# Reshaping a minibinder for a Lachnospiraceae plasmid stabilization protein

An isoleucine on a helix of the target, a plasmid stabilization protein from Lachnospiraceae, lies against leucine and methionine side chains of a 90-residue minibinder. Nearby, the binder's strand runs alongside a target strand. Every structure and outcome here is computed, not measured.

Target: MEIVYSKQAVKDLKSIQKQEAIKIMEQIAKLPLGDVKALQGSEGQRYRLRVGRYRALFYYLENDIIIYKVAPRSKIYKGDYL

Starting binder: QEEEEEELERELRGLSREERERMLDRMMDAVLRIMYRRAEEERRRRGREREDEPVGRFSRRETARFASLLSRTVRVMQRIEEEEEEEEQQ

Each round swaps binder residues in the current lead, and swaps carry forward only when they produce a new lead.

## Round 1: L24->N and G56->M

L24, in binder helix 2, rests on target I22, while strand residue G56 grazes target V4. This form is predicted to perform worse than the starting design. No reliable pose emerges, possibly in part because polar asparagine is a poor partner for isoleucine.

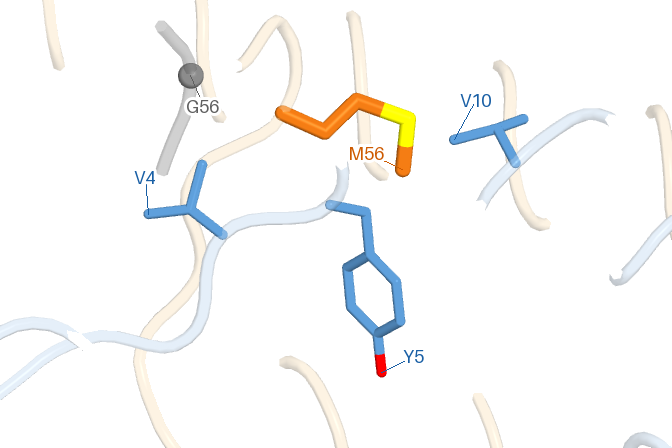
G56->M is shown near target V4, Y5 and V10, with the old residue gray, the new orange and the target's blue. Here and below, any dashes link polar atoms that lie close in one sampled model; the text goes by what most predictions agree on, which may be fewer bonds.

## Round 2: E21->H and L32->Y

In helix 2, E21 has no lasting contact and L32 meets target K14. The variant is expected to bind more avidly and becomes the current lead. Y32 spreads across target V10, L13 and K14, while H21 brushes target K18. The broader ring may cover this patch better, though neither swap is tested alone.

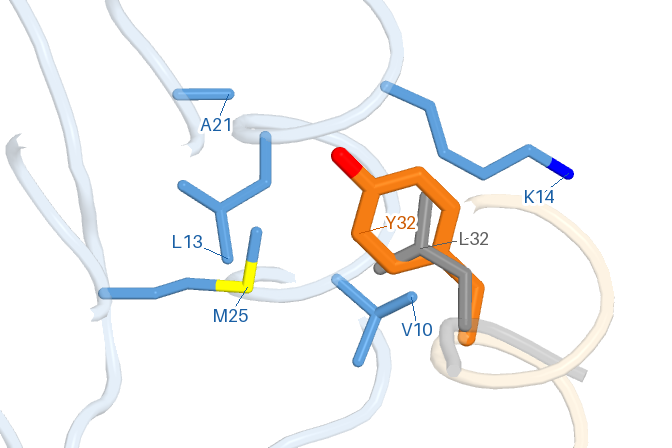
L32->Y is shown with target V10, L13, K14, A21 and M25.

## Round 3: L24->M, R57->E and A64->I

L24 lies against target K18 and I22, R57 touches target E2 and salt-bridges target D64, and A64 grazes target A29. The modelled binder holds the target much less firmly. M24 and I64 keep similar contacts, but E57 disengages, plausibly repelled by the target's acidic pair.

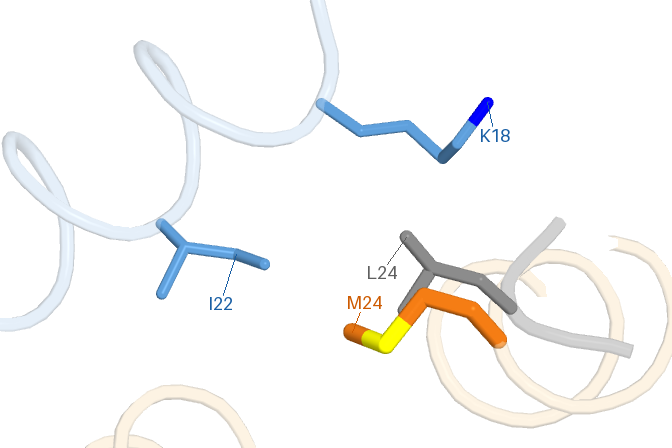
L24->M is shown with target K18 and I22.

## Round 4: L70->F and S71->F

In helix 3, L70 contacts target I22 and S71 hydrogen-bonds to target E26. Prediction: probably a worse binder. Both rings reach target M25, but that hydrogen bond disappears, as does one from binder S59 to target E2. The added bulk may unsettle the fit.

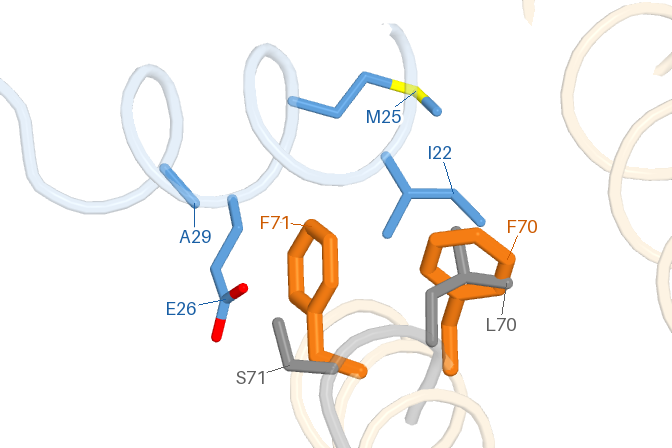
L70->F and S71->F are shown near target I22, M25, E26 and A29, with the old binder overlaid on the new pose.

## Round 5: S59->T and S71->P

Loop residue S59 hydrogen-bonds through its backbone to target E2, and S71 bonds to target E26. The predicted complex is far looser. T59 loses contact, while P71 sits against target I22 and E26. Proline, lacking a backbone amide hydrogen, may distort helix 3.

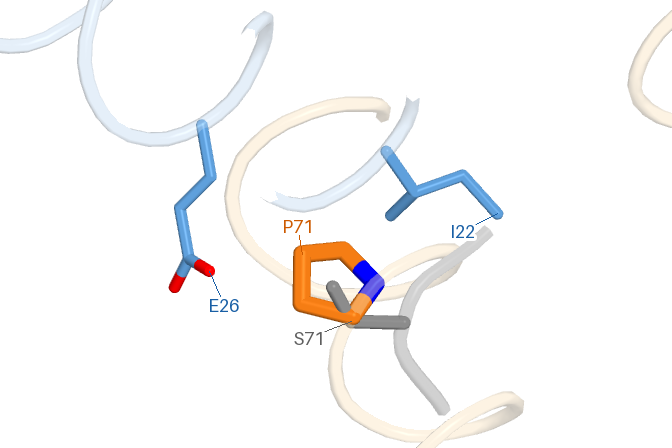
S71->P is shown with target I22 and E26.

## Round 6: V55->Q and V74->A

Strand residue V55 has no regular partner, and V74 in helix 3 meets target Q19. This form performs better in prediction and takes the lead. Q55 skims target V4, Y5 and S6, A74 brushes target I22, and binder L70 gains target M25. Perhaps the smaller alanine lets the helix settle, though glutamine could also contribute.

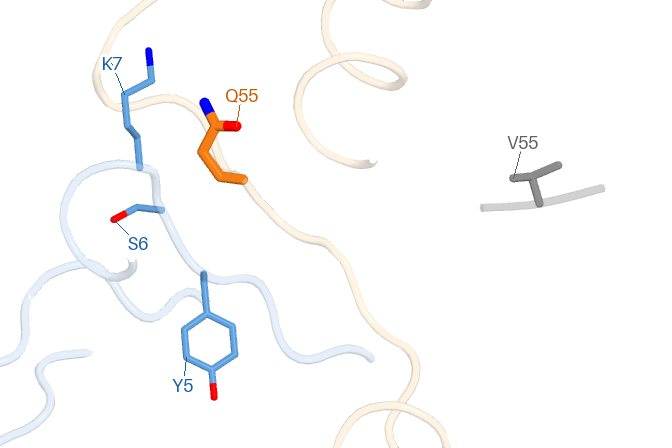
V55->Q is shown near target Y5, S6 and K7, with the old binder overlaid on the new pose.

## Round 7: H21->M and F66->M

H21 now leans on target K18 and hydrogen-bonds to it, while F66 in helix 3 has no steady partner. The variant is expected to bind far less avidly. Neither methionine engages the target. Losing the hydrogen bond may matter, as may altered packing within the binder.

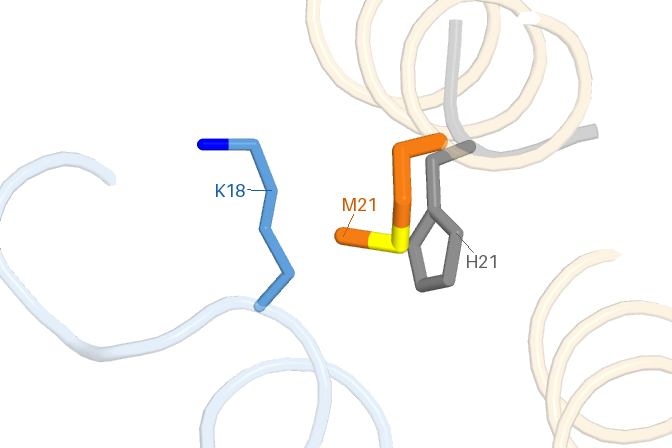
H21->M is shown with target K18.

## Round 8: Y32->W and S71->R

Y32 covers target V10, L13, K14 and M25, and S71 now only grazes target I22 and E26. The modelled grip is much weaker. W32 trades target V10 for A21, and binder L24 loses target I22. R71 salt-bridges target E26, but the larger side chains may disturb the surrounding fit.

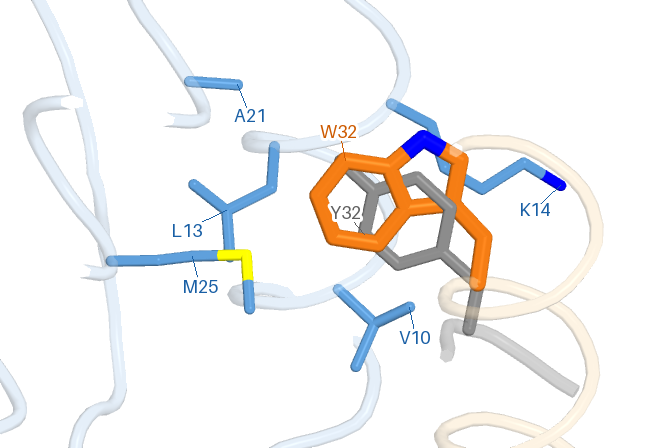
Y32->W is shown with target V10, L13, K14, A21 and M25.

## Round 9: Y32->R, F66->N and L70->F

Y32 occupies the patch around target L13, F66 makes no lasting contact, and L70 rests on target I22 and M25. Prediction: probably a far worse binder. With no dependable pose, the cause is unclear, though arginine beside target K14 could bring charge repulsion.

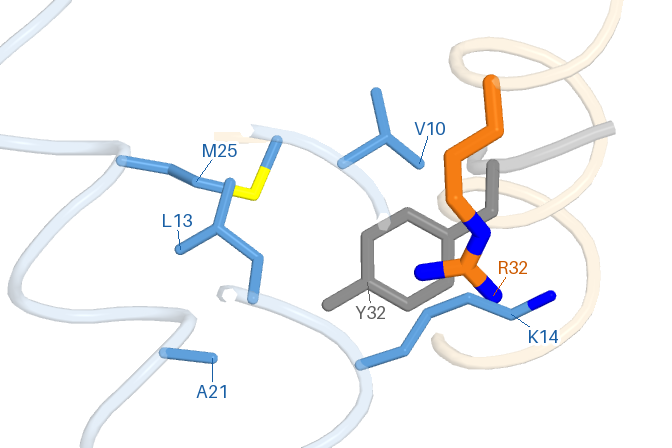
Y32->R is shown with target V10, L13, K14, A21 and M25.

## Round 10: L24->V and L70->E

L24 touches target K18 and I22, and L70 touches target I22 and M25. The computed complex is likely much looser, and its pose is uncertain. Burying glutamate against these nonpolar residues is a plausible cost.

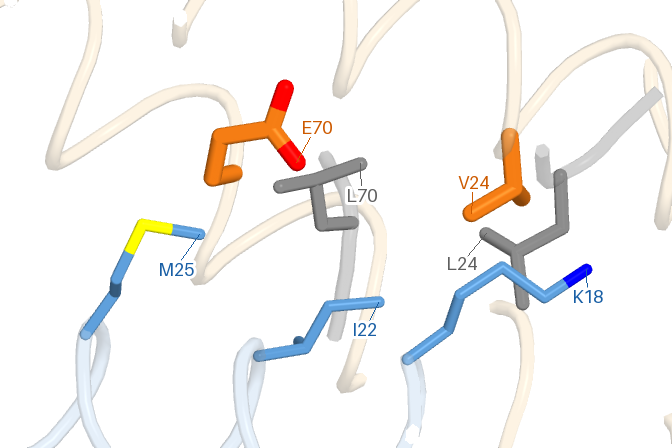
L24->V and L70->E are shown with target K18, I22 and M25.

## Round 11: L24->I and E53->L

L24 spans target K18 and I22, while loop residue E53 has no stable contact. This form is predicted to perform worse than the current lead. I24 keeps only target I22, and L53 finds no partner. Branching nearer the backbone may suit position 24 less well.

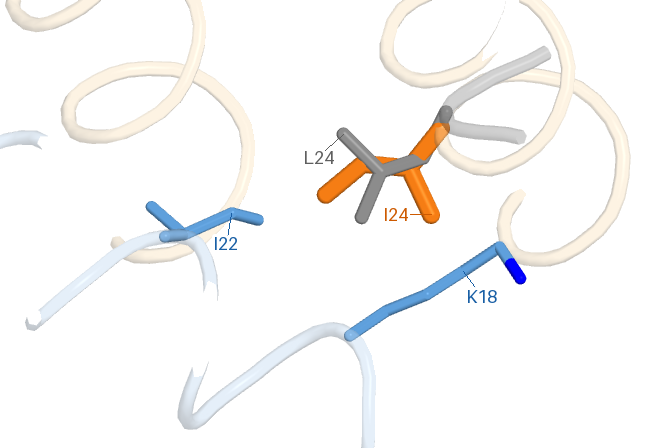
L24->I is shown with target K18 and I22.

## Round 12: D25->T and R57->T

D25 in helix 2 salt-bridges target K18, while R57 bridges target E2 and D64 and touches target V4. The variant is expected to bind less avidly. The threonines touch target K18 and E2 respectively, but the salt bridges vanish, along with binder F58's backbone bond to target I3. Lost charge pairing probably contributes.

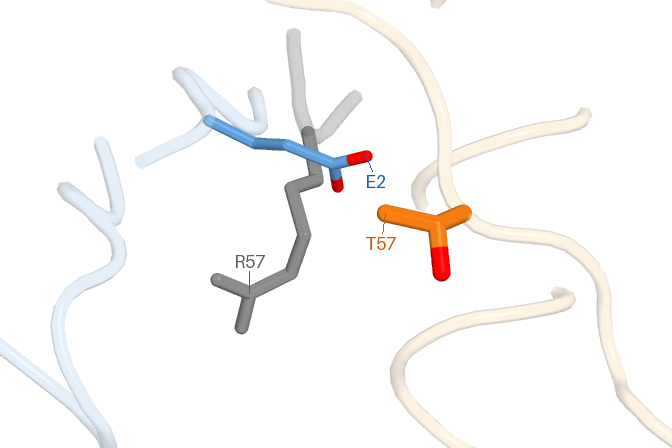
R57->T is shown near target E2, with the old binder overlaid on the new pose.

## Round 13: H21->Y, G56->L and F66->Y

H21 bonds to target K18, G56 skims target I3, V4 and Y5, and F66 lacks a steady contact. The modelled binder holds on far less firmly. It adopts a different pose, with Y21 on target K18, Q19 and I22, and L56 on target I66. The original arrangement may lack room for this bulk.

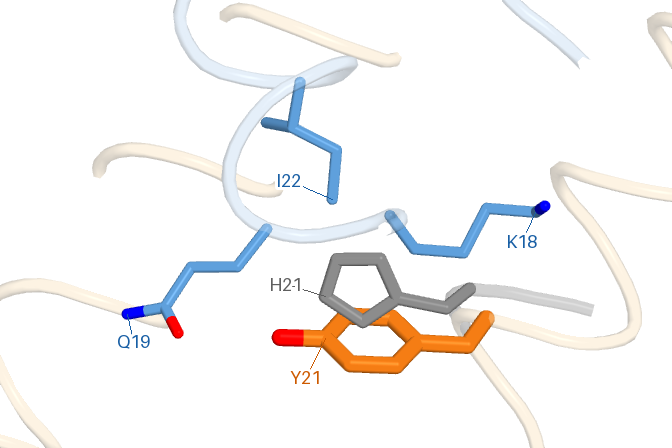
H21->Y is shown near target K18, Q19 and I22, with the old binder overlaid on the new pose.

## Round 14: M28->W, R57->M and F58->Q

M28 in helix 2 contacts target K18 and I22, and R57 pairs with target E2 and D64. F58 lies on target Y5 and shares a backbone bond with target I3. Prediction: probably a much poorer binder. No trustworthy pose results, so crowding, lost charge and lost aromatic packing all remain possible causes.

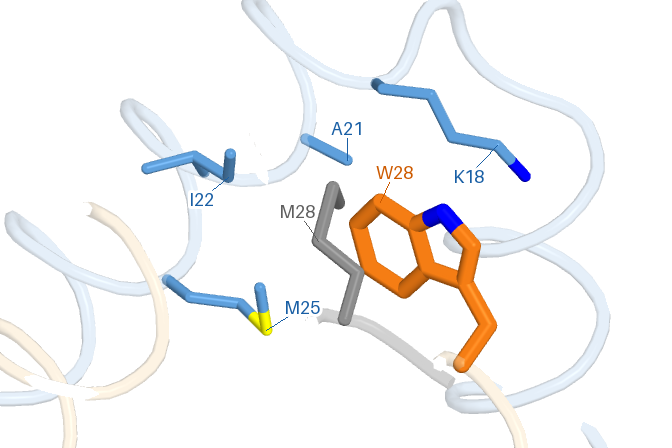
M28->W is shown with target K18, A21, I22 and M25.

## Round 15: P54->A, G56->A and S71->A

Loop residue P54 has no lasting contact, G56 skims the target strand, and S71 grazes target I22 and E26. The predicted complex is far tighter, making this the current lead. A54 and A56 form backbone-to-backbone hydrogen bonds with target K7 and Y5 respectively. A71 nestles against target E26, and binder R60 bonds to the backbone of target A29.

Replacing proline frees a backbone amide and replacing glycine limits flexibility, which together may extend the strand pairing. No single alanine can be given the credit.

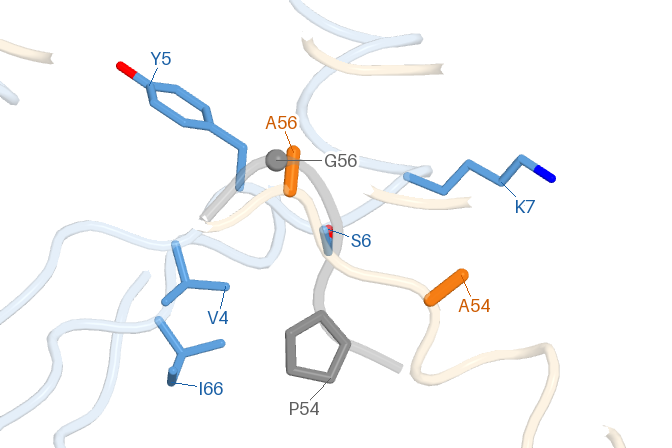
P54->A and G56->A are shown with target V4, Y5, S6, K7 and I66.

## Round 16: Y32->F, F58->S and A64->L

Y32 contacts target L13 and K14 and now hydrogen-bonds to the former's backbone. F58 engages target I3 and Y5, and A64 brushes target A29. The variant is expected to bind much less avidly. The pose shifts, S58 and L64 disengage, and F32 packs without the hydrogen bond. Both the missing hydroxyl and weakened strand pairing could matter.

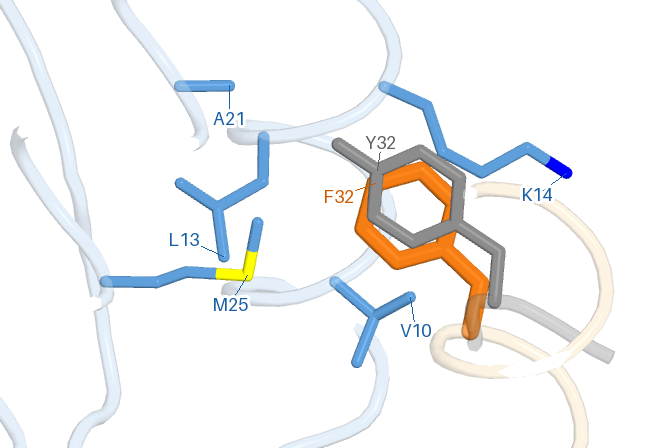
Y32->F is shown with target V10, L13, K14, A21 and M25.

## Round 17: Y36->A and R60->V

Y36 in helix 2 covers target V10 and K14. R60 in helix 3 touches target M1 and bonds to the backbones of target A29 and L31. The modelled hold is far weaker. In a shifted pose, A36 loses contact, V60 meets target E2, and binder A54 and A56 lose their backbone bonds. The longer side chains may have braced that pairing.

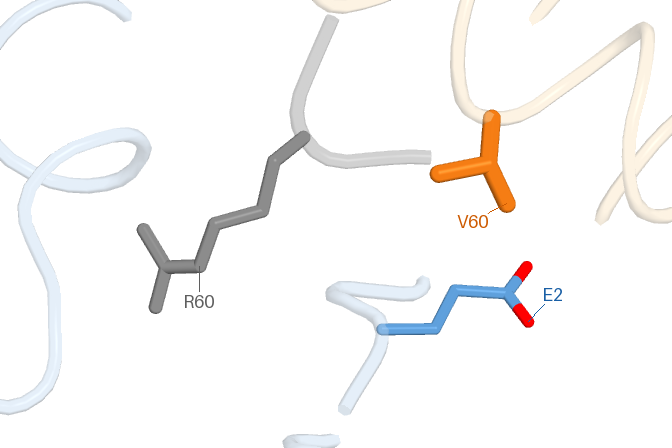
R60->V is shown near target E2, with the old binder overlaid on the new pose.

## Round 18: L24->W and Y36->L

L24 rests on target K18 and I22, and Y36 on target V10 and K14. Prediction: probably a far worse binder. W24 keeps its partners, but L36 loses target K14, and binder M28 and L70 leave target M25. Tryptophan may wedge the surfaces apart, while leucine covers less than tyrosine.

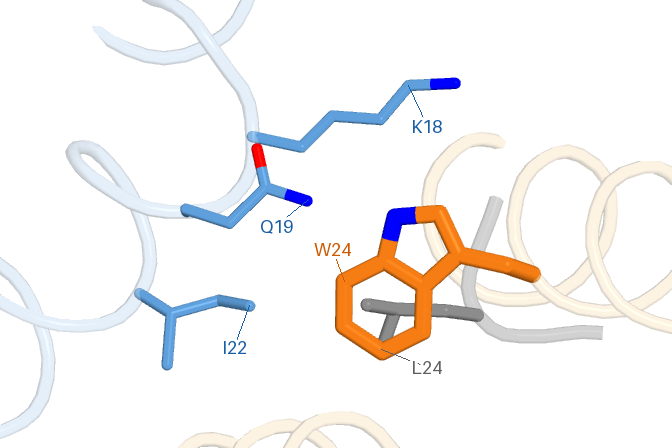
L24->W is shown with target K18, Q19 and I22.

## Round 19: M27->R, D52->E and F58->L

Helix residue M27 and loop residue D52 have no regular partners, while F58 engages target I3 and Y5. This form is predicted to perform far worse. L58 retains those contacts and the other swaps add none of their own, so the contacts leave the result unexplained.

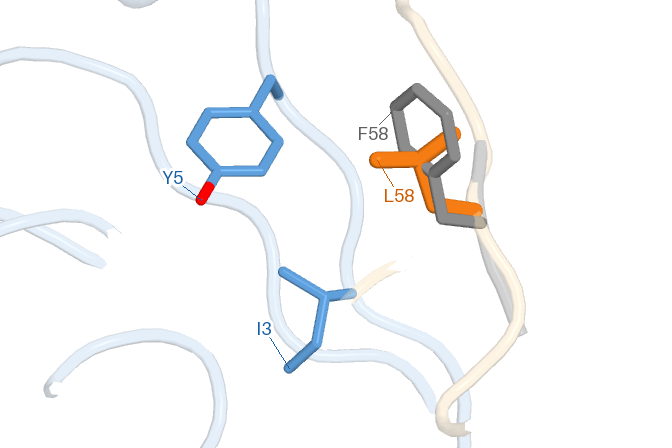
F58->L is shown with target I3 and Y5.

## What this target wants

The best design comes from round 15 and is predicted to bind far better than the start. It carries E21->H, L32->Y, P54->A, V55->Q, G56->A, S71->A and V74->A.

Final binder: QEEEEEELERELRGLSREERHRMLDRMMDAVYRIMYRRAEEERRRRGREREDEAQARFSRRETARFASLLARTARVMQRIEEEEEEEEQQ

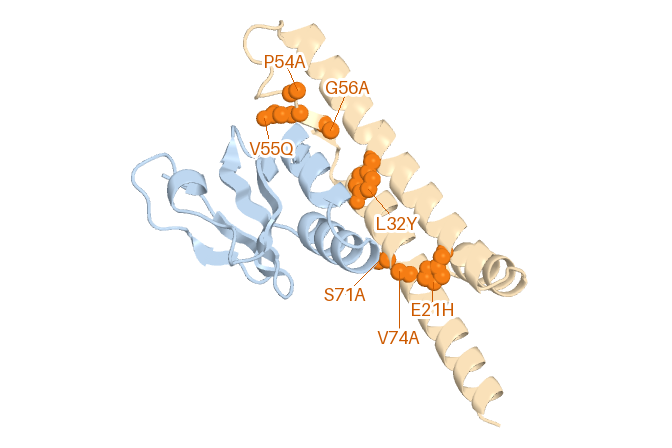
The final complex shows the target in pale blue and the binder in pale orange, with changed side chains as orange spheres.

The predictions favor backbone pairing of binder A54, A56 and F58 with target K7, Y5 and I3, with position 56 small and position 58 aromatic. They also favor nonpolar binder L24, M28 and L70 around target I22 and M25, and binder Y32, M35 and Y36 over the surface around target V10 and K14. Charged binder residues complete the interface: D25 faces target K18, R57 faces target E2 and D64, R75 faces target E26, and R60 reaches the target backbone.

Because swaps come in groups, individual preferences remain inferences. The predictions argue against bulk at binder positions 56 and 71, proline at 71, acidic residues at 57 or 70, and replacing L24 or either interface tyrosine.